# Minibinder replacements against an ArnR1-like winged helix-turn-helix protein

The target was an ArnR1-like winged helix-turn-helix domain-containing protein from the TACK group.

Target sequence: MIFYLSVSPPERSLIIEVEGKSYELDWRRIAVLLALRWVRFNALPLARFQTIETDPGKLRALVEELKAMKLIEEFTVGRSSIIYLTEEGVKVAVKIENIARESRLLQEQLSSSGMNYKV

Starting binder: MSKKEKLLKELLENLDFEKYFKEAQKLVDEGEIDEDEADEIIIEGAIVYVVYLLHSLAGKPEEFIKELKKELNQ

Co-folded model of the target and the binder:
């Protein structure tokens, strides 16, 4: 199921730093990395990502940018493309997961203690 | 209500992304959904996760969840 959002996704990017390298990623690029992180073998057919970006040209550009960052790789089987996380892509995806987990824990701590705490 | 809709509704009530992904994998393992359906569930969960994360960093996580709950209850 593709859900329609009446609330637009934020148009801001995150800057993710891993081992001295910085990656600027918008919500679509982050969603691609997380989806790949959570599936078996960290790989999906390119066509699956049409729910994230419906314009084929923009989807290709998104994939080429992630490849240029060396966060994903692509191989072709017939006319189908499979994209998968590189080792660096896994590290970036895990970092993003940790940011979200730490933010939730901070909110829970603030609710119970009433103190400000930044991660 | 489909299995996908049930999982998404539960996710929006408790914000437990780990449970959401584990339950999707369990449904595949039990033969209740196929791999294509599981891929779709995982991608939809990833979209919710990242949009929730970005709204949280902007200090407004609840407004996105509230609006999505409205869409699902219609």
């Amino acid at each position: 199921m593709i859900f329609y959002l009446s609330v637009s996704p934020p148009e801001r990017s995150l800057i993710i730093e891993v081992e001295g390298k910085s990656y600027e990623l918008d919500w679509r690029r982050i969603a691609v990395l997380l989806a790949l992180r959570w599936v078996r073998f960290n790989a999906l057919p390119l066509a699956r990502f049409q729910t994230i970006e419906t314009d084929p040209g923009k989807l290709r550009a998104l994939v080429e940018e992630l490849k240029a960052m060396k966060l994903i790789e692509e191989f072709t089987v017939g006319r189908s493309s499979i994209i998968y996380l590189t080792e660096e892509g896994v590290k970036v995806a895990v970092k993003i997961e940790n940011i979200a987990r730490e933010s939730r824990l901070l909110q829970e701590q603030l609710s119970s203690s009433g103190m400000n705490y930044k991660v | 209500m489909s299995k996908k809709e049930k999982l998404l509704k539960e996710l929006l009530e408790n914000l437990d992304f780990e449970k959401y992904f584990k339950e999707a994998q369990k449904l595949v393992d039990e033969g209740e959904i196929d791999e294509d359906e599981a891929d779709e569930i995982i991608i939809e969960g990833a979209i919710v996760y990242v949009v929730y994360l970005l709204h949280s960093l902007a200090g407004k996580p609840e407004e996105f969840i509230k609006e999505l709950k409205k869409e699902l209850n219609q």

None of these binders was made or assayed; all structures and effects on binding are computed predictions.

## Phe21 to Asp and Ala46 to Ile

The first variant put Asp at binder Phe21, which lay against target Trp38, and Ile at binder Ala46, which touched target Leu34, Ala35 and Trp38. The pair was expected to hurt binding greatly, so the starting design remained the incumbent, the best so far. The variant could not be placed reliably on the target, leaving no contacts to explain the result.

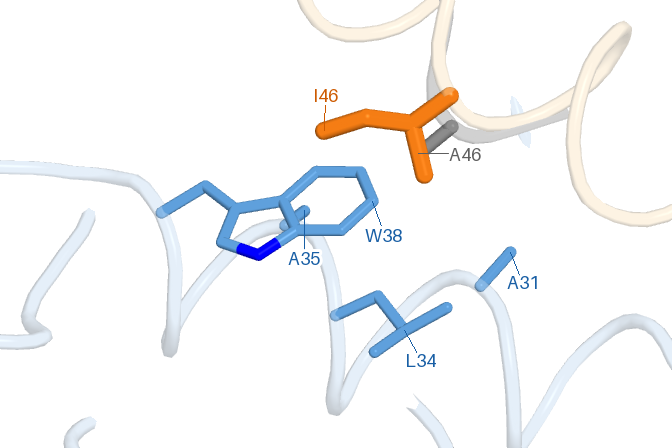
Binder Ala46 to Ile near target Leu34, Ala35 and Trp38, with the old side chain gray, the new one orange and target residues blue. These views use one predicted model apiece and draw its polar contacts as dashes; a bond that most other predictions lack is treated as absent in the text.

## Ala46 to Leu and Tyr49 to Glu

Leu replaced binder Ala46, beside target Leu34, Ala35 and Trp38. Glu replaced binder Tyr49, which touched target Leu34, Trp38, Glu97 and Ala100 and hydrogen-bonded to the Glu97 backbone. Together they were expected to hurt. Leu46 lost target Trp38, and Glu49 traded the ring's contacts for a salt bridge with target Arg104, perhaps too little to repay the lost packing.

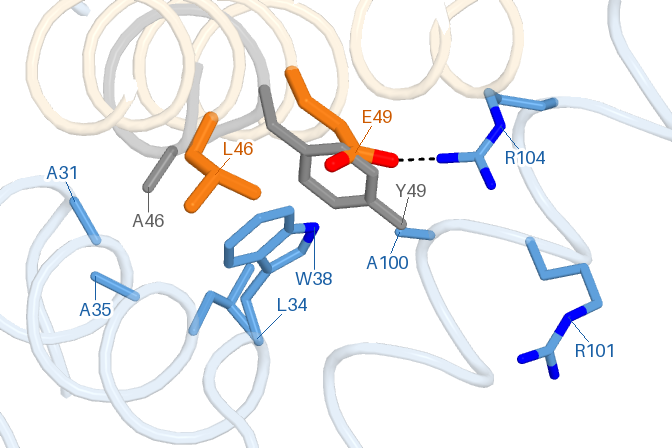
Binder Ala46 to Leu and Tyr49 to Glu, with target Leu34, Ala35, Trp38 and Arg104.

## Glu44 to Trp and Tyr49 to Val

Binder Glu44, which touched target Met1, Ile2 and Phe3 and hydrogen-bonded to the backbone there, became Trp. Binder Tyr49, against target Leu34, Trp38, Glu97 and Ala100, became Val. Binding was expected to stay about the same, and the incumbent was kept. Trp44 lay against target Ile2, Tyr4 and Thr51, while Val49 only grazed target Leu34 and Ala100. A gain at one site may have offset a loss at the other.

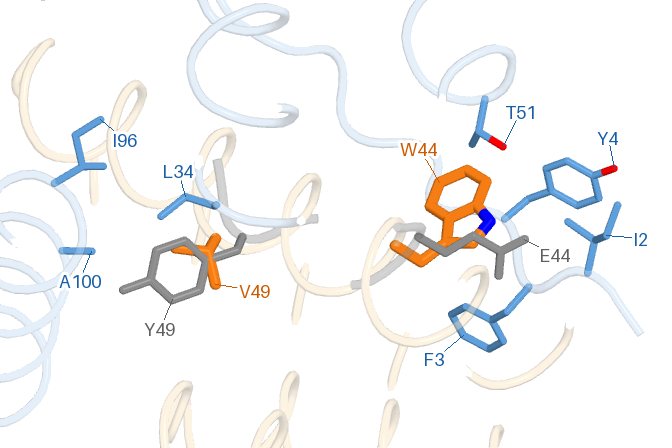
Binder Glu44 to Trp and Tyr49 to Val, with target Ile2, Tyr4, Leu34, Thr51 and Ala100.

## Ala46 to Asp

The sole replacement was Asp for binder Ala46, which sat against target Leu34, Ala35 and Trp38. It was expected to hurt severely. No dependable bound structure emerged, but burying a carboxylate against this nonpolar patch would probably be costly.

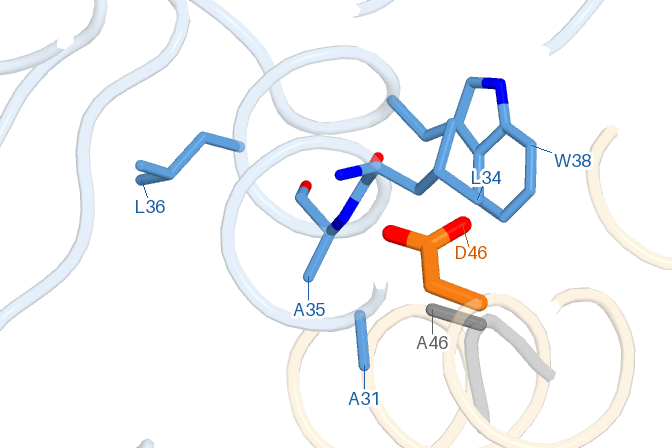
Binder Ala46 to Asp, laid onto the earlier design's pose, with target Leu34, Ala35 and Trp38.

## Leu54 to Met

Met replaced binder Leu54, which touched target Pro10, Leu14 and Trp27. This was expected to help greatly, and the variant became the incumbent. Met54 kept the same partners, while elsewhere binder Lys22 met target Trp38 and binder Gln25 hydrogen-bonded to its backbone. The local contacts did not explain so large a gain, though a flexible, unbranched chain may have fitted better.

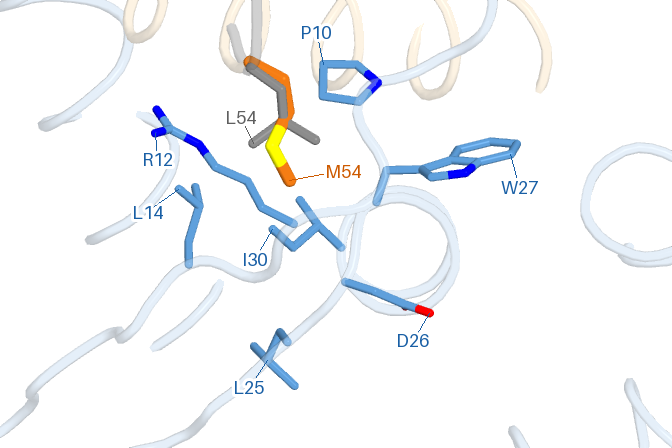
Binder Leu54 to Met, with target Pro10, Leu14 and Trp27.

## Val51 to Lys and Ser56 to Leu

Binder Val51, against target Pro9, became Lys, and binder Ser56, which only brushed target Ser103 and Gln107, became Leu. The combination was expected to help, and both replacements joined Met54 in the incumbent. Lys51 hydrogen-bonded to the backbone of target Tyr4 and Val7 and lay along Tyr4, Pro9 and Trp27. Leu56 covered target Ser103, Arg104 and Gln107. Either longer side chain may have contributed by reaching more of the surface.

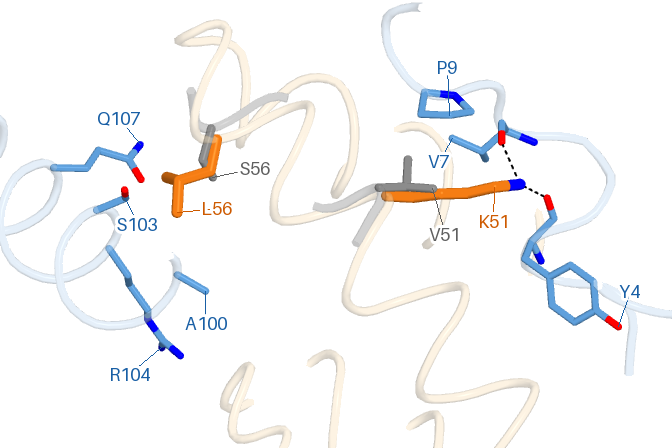
Binder Val51 to Lys and Ser56 to Leu, with target Tyr4, Val7, Ser103 and Arg104.

## Lys4 to Tyr and Tyr49 to Phe

Tyr replaced binder Lys4, which touched target Met1, and Phe replaced binder Tyr49, then against target Leu34, Glu97 and Ala100. Relative to the new incumbent, this was expected to hurt. Binder Tyr4 found no lasting partner, and Phe49 exchanged target Glu97 for Trp38. The lost Met1 contact or the missing hydroxyl could have been responsible.

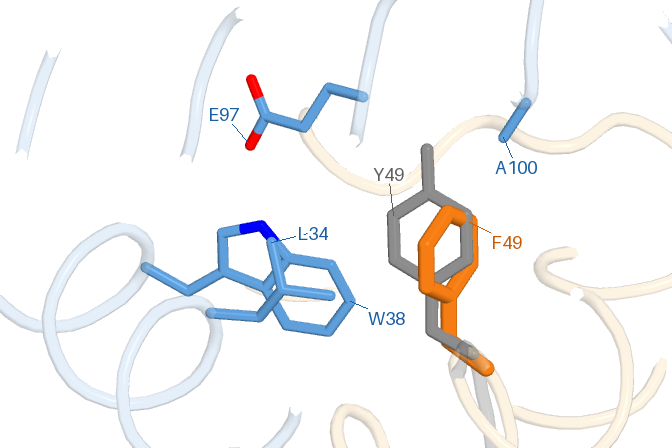
Binder Tyr49 to Phe, with target Leu34, Trp38, Glu97 and Ala100.

## Ile47 to Leu and Leu56 to Glu

Binder Ile47, touching target Tyr4 and Ile52, became Leu, while binder Leu56, over target Ser103, Arg104 and Gln107, became Glu. These replacements were expected to hurt. Leu47 kept only target Ile52, and Glu56 kept only target Ser103, to which it hydrogen-bonded. Thinner packing probably outweighed the new bond.

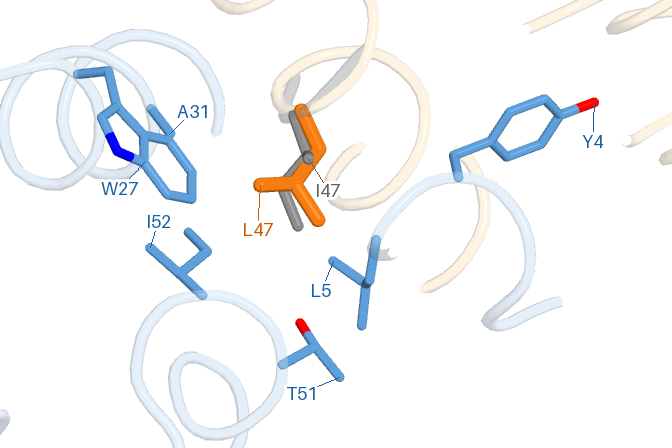
Binder Ile47 to Leu, with target Tyr4, Trp27 and Ile52.

## Leu15 to Asp and Leu53 to Thr

Asp replaced binder Leu15, a loop residue that touched target Arg104 and bonded to it through its own backbone. Thr replaced binder Leu53, against target Leu14 and Ala100. The pair was expected to hurt badly. Asp15 swapped the backbone bond for a salt bridge to target Arg104, and Thr53 lost target Leu14. The new charge pair apparently could not make up for removing the leucines.

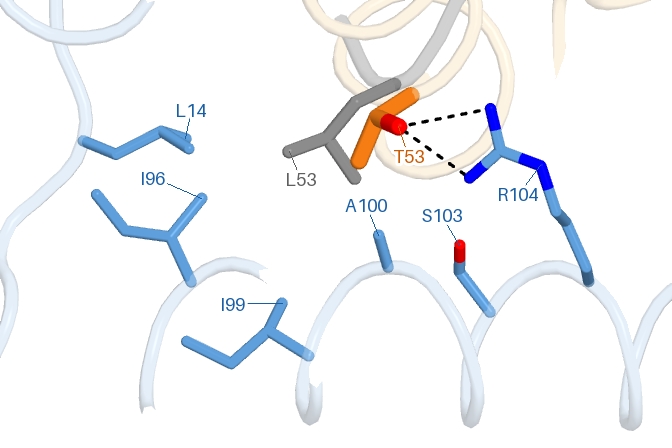
Binder Leu53 to Thr, with target Leu14, Ala100 and Arg104.

## Leu53 to Glu and Glu71 to Trp

Binder Leu53, on target Leu14 and Ala100, became Glu. In the binder's fourth helix, Glu71, which touched target Phe3 and hydrogen-bonded to target Ser6, became Trp. A large loss of binding was expected. Glu53 left target Leu14 and paired with target Arg104, which lost its bonds to the backbone of binder Asn14 and Leu15. Trp71 touched target Met1 and Phe3 but gave up the Ser6 bond. Broken hydrogen bonds at either site may have mattered.

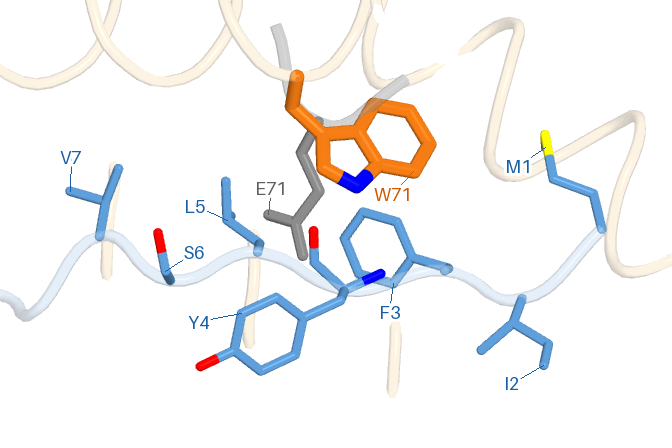
Binder Glu71 to Trp, with target Met1, Phe3 and Ser6.

## Asp39 to Tyr and Tyr49 to Lys

Tyr replaced binder Asp39, which touched target Leu44 and formed a salt bridge with target Arg48. Lys replaced binder Tyr49, on target Leu34, Glu97 and Ala100. Together they were expected to hurt greatly. Tyr39 rested on target Leu44, Pro45 and Arg48 without the charge pairing, and Lys49 retained only target Leu34. The salt bridge from binder Glu35 to target Arg40 also disappeared, so several losses probably added up.

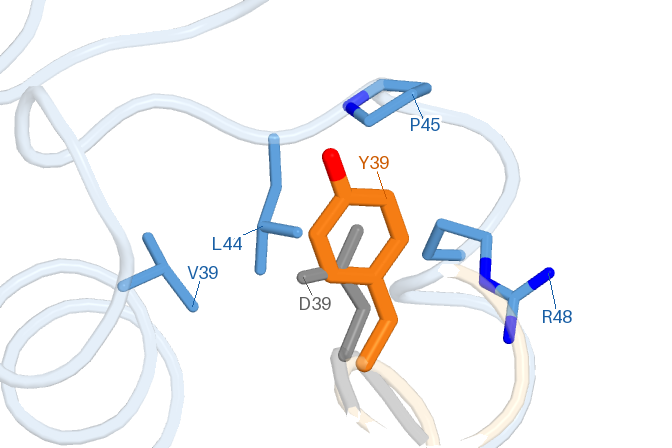
Binder Asp39 to Tyr, with target Leu44, Pro45 and Arg48.

## His55 to Leu and Leu68 to Glu

Binder His55, which skimmed target Val7 through Pro10, became Leu, and binder Leu68, against target Phe3, became Glu. The change was expected to hurt. Leu55 made no stable contact, and Glu68 touched target Leu5 instead of Phe3. A charge may have suited this nonpolar stretch poorly.

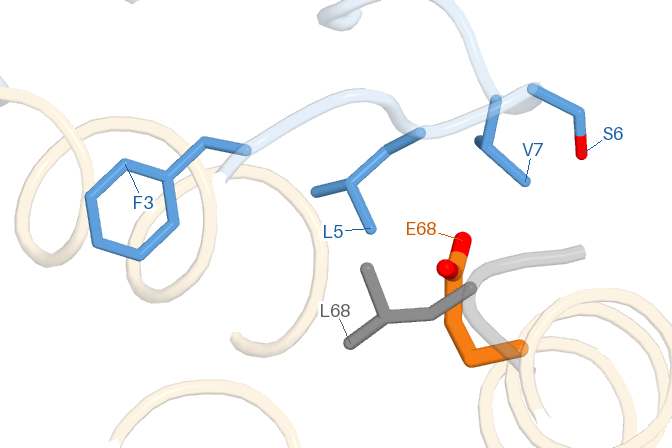
Binder Leu68 to Glu, with target Phe3 and Leu5.

## Tyr49 to Phe and Glu71 to Leu

Phe replaced binder Tyr49, on target Leu34, Glu97 and Ala100, and Leu replaced binder Glu71, the partner of target Phe3 and Ser6. The incumbent stayed, as the pair was expected to hurt. Phe49 kept the same neighbors, but Leu71 merely grazed target Leu5, and binder Glu18 and Lys22 lost target Trp38. The missing bond to target Ser6 was one plausible cause.

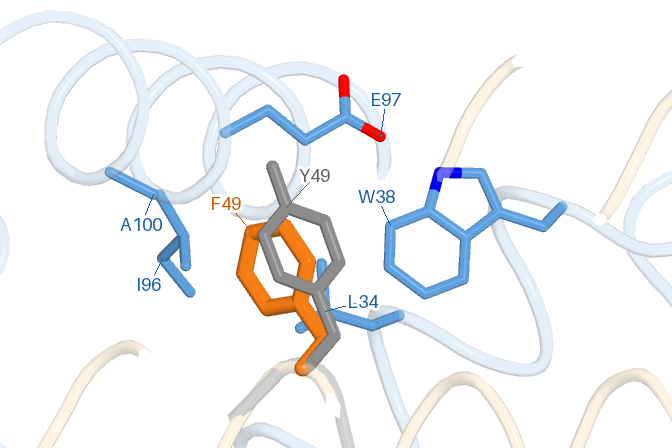
Binder Tyr49 to Phe, with target Leu34, Ile96, Glu97 and Ala100.

## Leu15 to Tyr and Glu71 to Arg

Binder Leu15, which held target Arg104, became Tyr, and binder Glu71, beside target Phe3 and bonded to target Ser6, became Arg. This was expected to hurt severely. Arg71 preserved both interactions and added target Val7. Tyr15, however, scarcely reached target Arg104, and the backbone bonds from binder positions 14 and 15 vanished, suggesting that the disturbed loop was the greater problem.

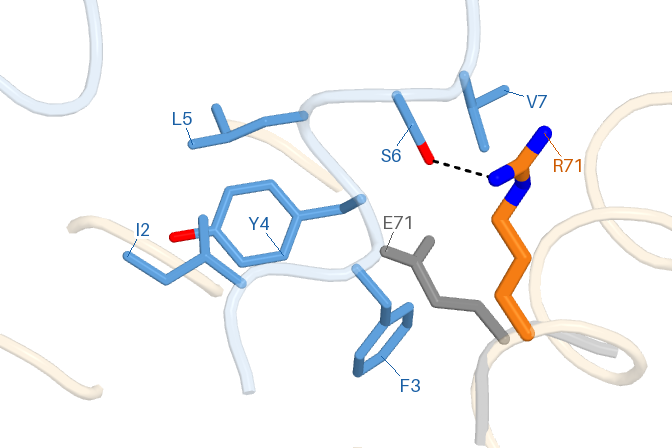
Binder Glu71 to Arg, with target Phe3, Ser6 and Val7.

## Glu44 to Arg and Ala46 to Val

Arg replaced binder Glu44, by then only brushing target Met1 and Tyr4, and Val replaced binder Ala46, on target Leu34 and Ala35. The combination was expected to hurt. Arg44 hydrogen-bonded to the backbone of target Phe3, and Val46 added target Ala31 and Trp38. Yet binder Asn14 and Leu15 lost their bonds to target Arg104, so extra bulk at position 46 may have shifted the binder.

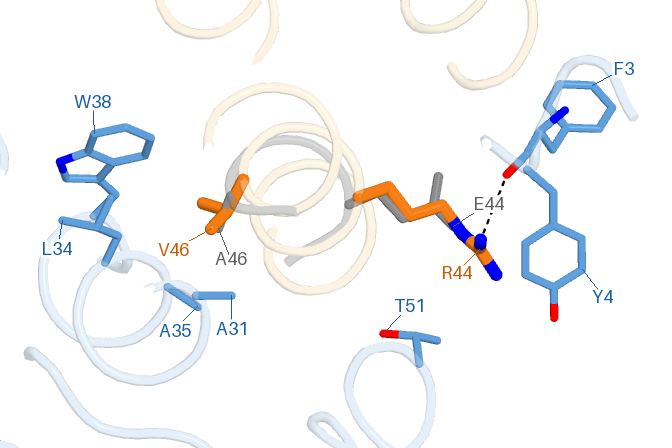
Binder Glu44 to Arg and Ala46 to Val, with target Phe3, Ala31, Leu34 and Trp38.

## Gln25 to His and Met54 to Arg

Binder Gln25, hydrogen-bonded to the backbone of target Trp38, became His. Binder Met54, against target Pro9, Pro10, Leu14 and Trp27, became Arg. The pair was expected to help, and both entered the incumbent. His25 kept the bond and added target Val39 and Arg40. Arg54 retained only target Trp27, while binder Leu53 gained that residue and binder Leu56 gained target Ala100. These gains may have outweighed the losses, though neither replacement was tried alone.

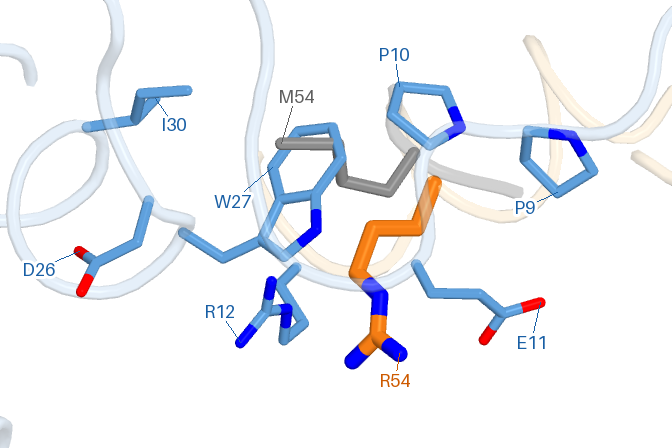
Binder Met54 to Arg, with target Pro9, Pro10, Glu11 and Trp27.

## Leu53 to Phe and His55 to Phe

Phe replaced both binder Leu53, on target Trp27 and Ala100, and binder His55, which had no persistent partner. Against the updated incumbent, this was expected to hurt. Phe53 touched target Leu14, Ile96, Ile99 and Ala100 but lost Trp27, and Phe55 stayed unengaged. The ring at position 53 may have been too bulky despite its wider reach.

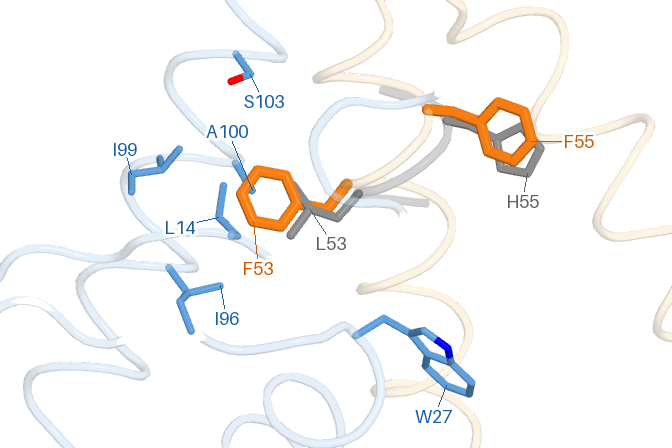
Binder Leu53 to Phe and His55 to Phe, with target Leu14, Trp27, Ile96 and Ile99.

## Leu56 to Val

Binder Leu56, spanning target Ala100, Ser103 and Arg104, became Val. On its own, this replacement was expected to hurt. Val56 reached only target Ser103, and binder Asn14 lost its backbone bond to target Arg104. Valine was probably too short to cover this face of the target helix.

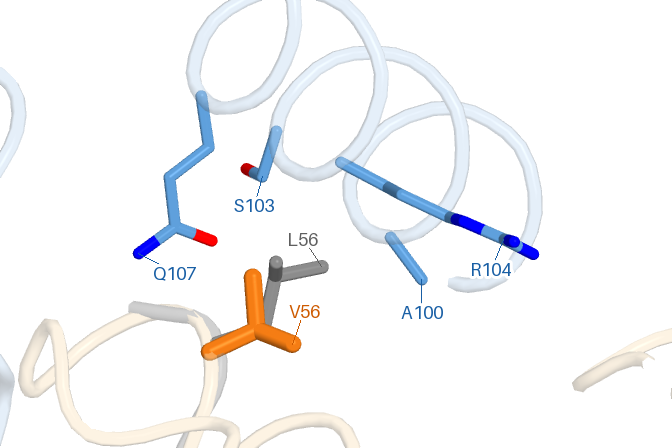
Binder Leu56 to Val, with target Ala100, Ser103 and Arg104.

## Leu53 to Phe and Ala58 to Ser

Phe replaced binder Leu53, on target Trp27 and Ala100, and Ser replaced binder Ala58, which lightly touched target Pro9. Together they were expected to hurt greatly. Phe53 kept its partners and added target Leu14, Ile96 and Ile99, Ser58 grazed target Lys118, and binder Leu56 lost target Ala100. Crowding was again possible, but the contacts did not explain the size of the drop.

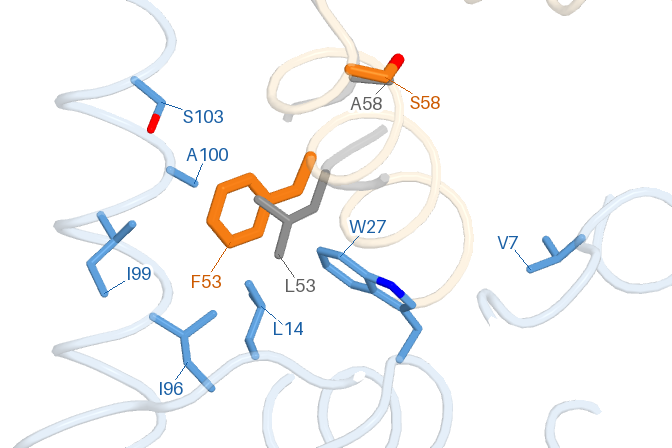
Binder Leu53 to Phe and Ala58 to Ser, with target Leu14, Trp27, Ile99 and Ala100.

## The final design: Gln25 to His, Val51 to Lys, Leu54 to Arg and Ser56 to Leu

The best design overall carried these four replacements, with position 54 passing through Met. It was predicted to bind far better than the start, and its interface was modelled with confidence.

Final binder: MSKKEKLLKELLENLDFEKYFKEAHKLVDEGEIDEDEADEIIIEGAIVYVKYLRHLLAGKPEEFIKELKKELNQ

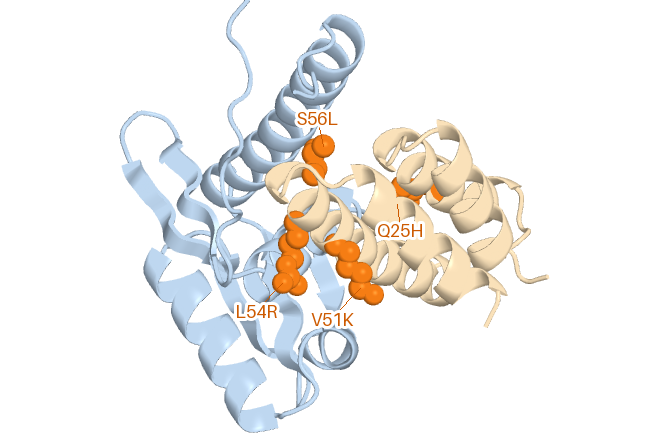
The final complex, with the target pale blue, the binder pale orange and side chains that differ from the start as orange spheres.

## What this target wants from a binder

The predictions favored a largely nonpolar face on the binder's third helix. Binder Ile42, Ala46, Tyr49, Val50 and Leu53 followed the target helix from Trp27 to Trp38, while binder Ile43 and Ile47 met target Ile52. Small Ala suited position 46: Asp alone was expected to hurt greatly, and larger nonpolar residues appeared only in losing pairs. Leu suited position 56, where Val fell short. Every variant that replaced Leu53 lost, and none that replaced Tyr49 gained, although all carried a second replacement.

Long, flexible side chains were favored near target Trp27. Met at binder position 54 gave the clearest single gain, and Arg54 and Lys51 each belonged to a winning pair.

Around this core, the favored design had binder Asp36 and Asp39 facing target Arg48, binder Asp29 and Glu35 facing target Arg40, and binder Phe21 and His25 at target Trp38. The predictions also favored keeping binder Leu68 and Glu71, along with the backbone bonds from binder Asn14 and Leu15 to target Arg104. They argued against acids on the nonpolar face and against extra bulk at positions 46 and 53, even where it added contacts.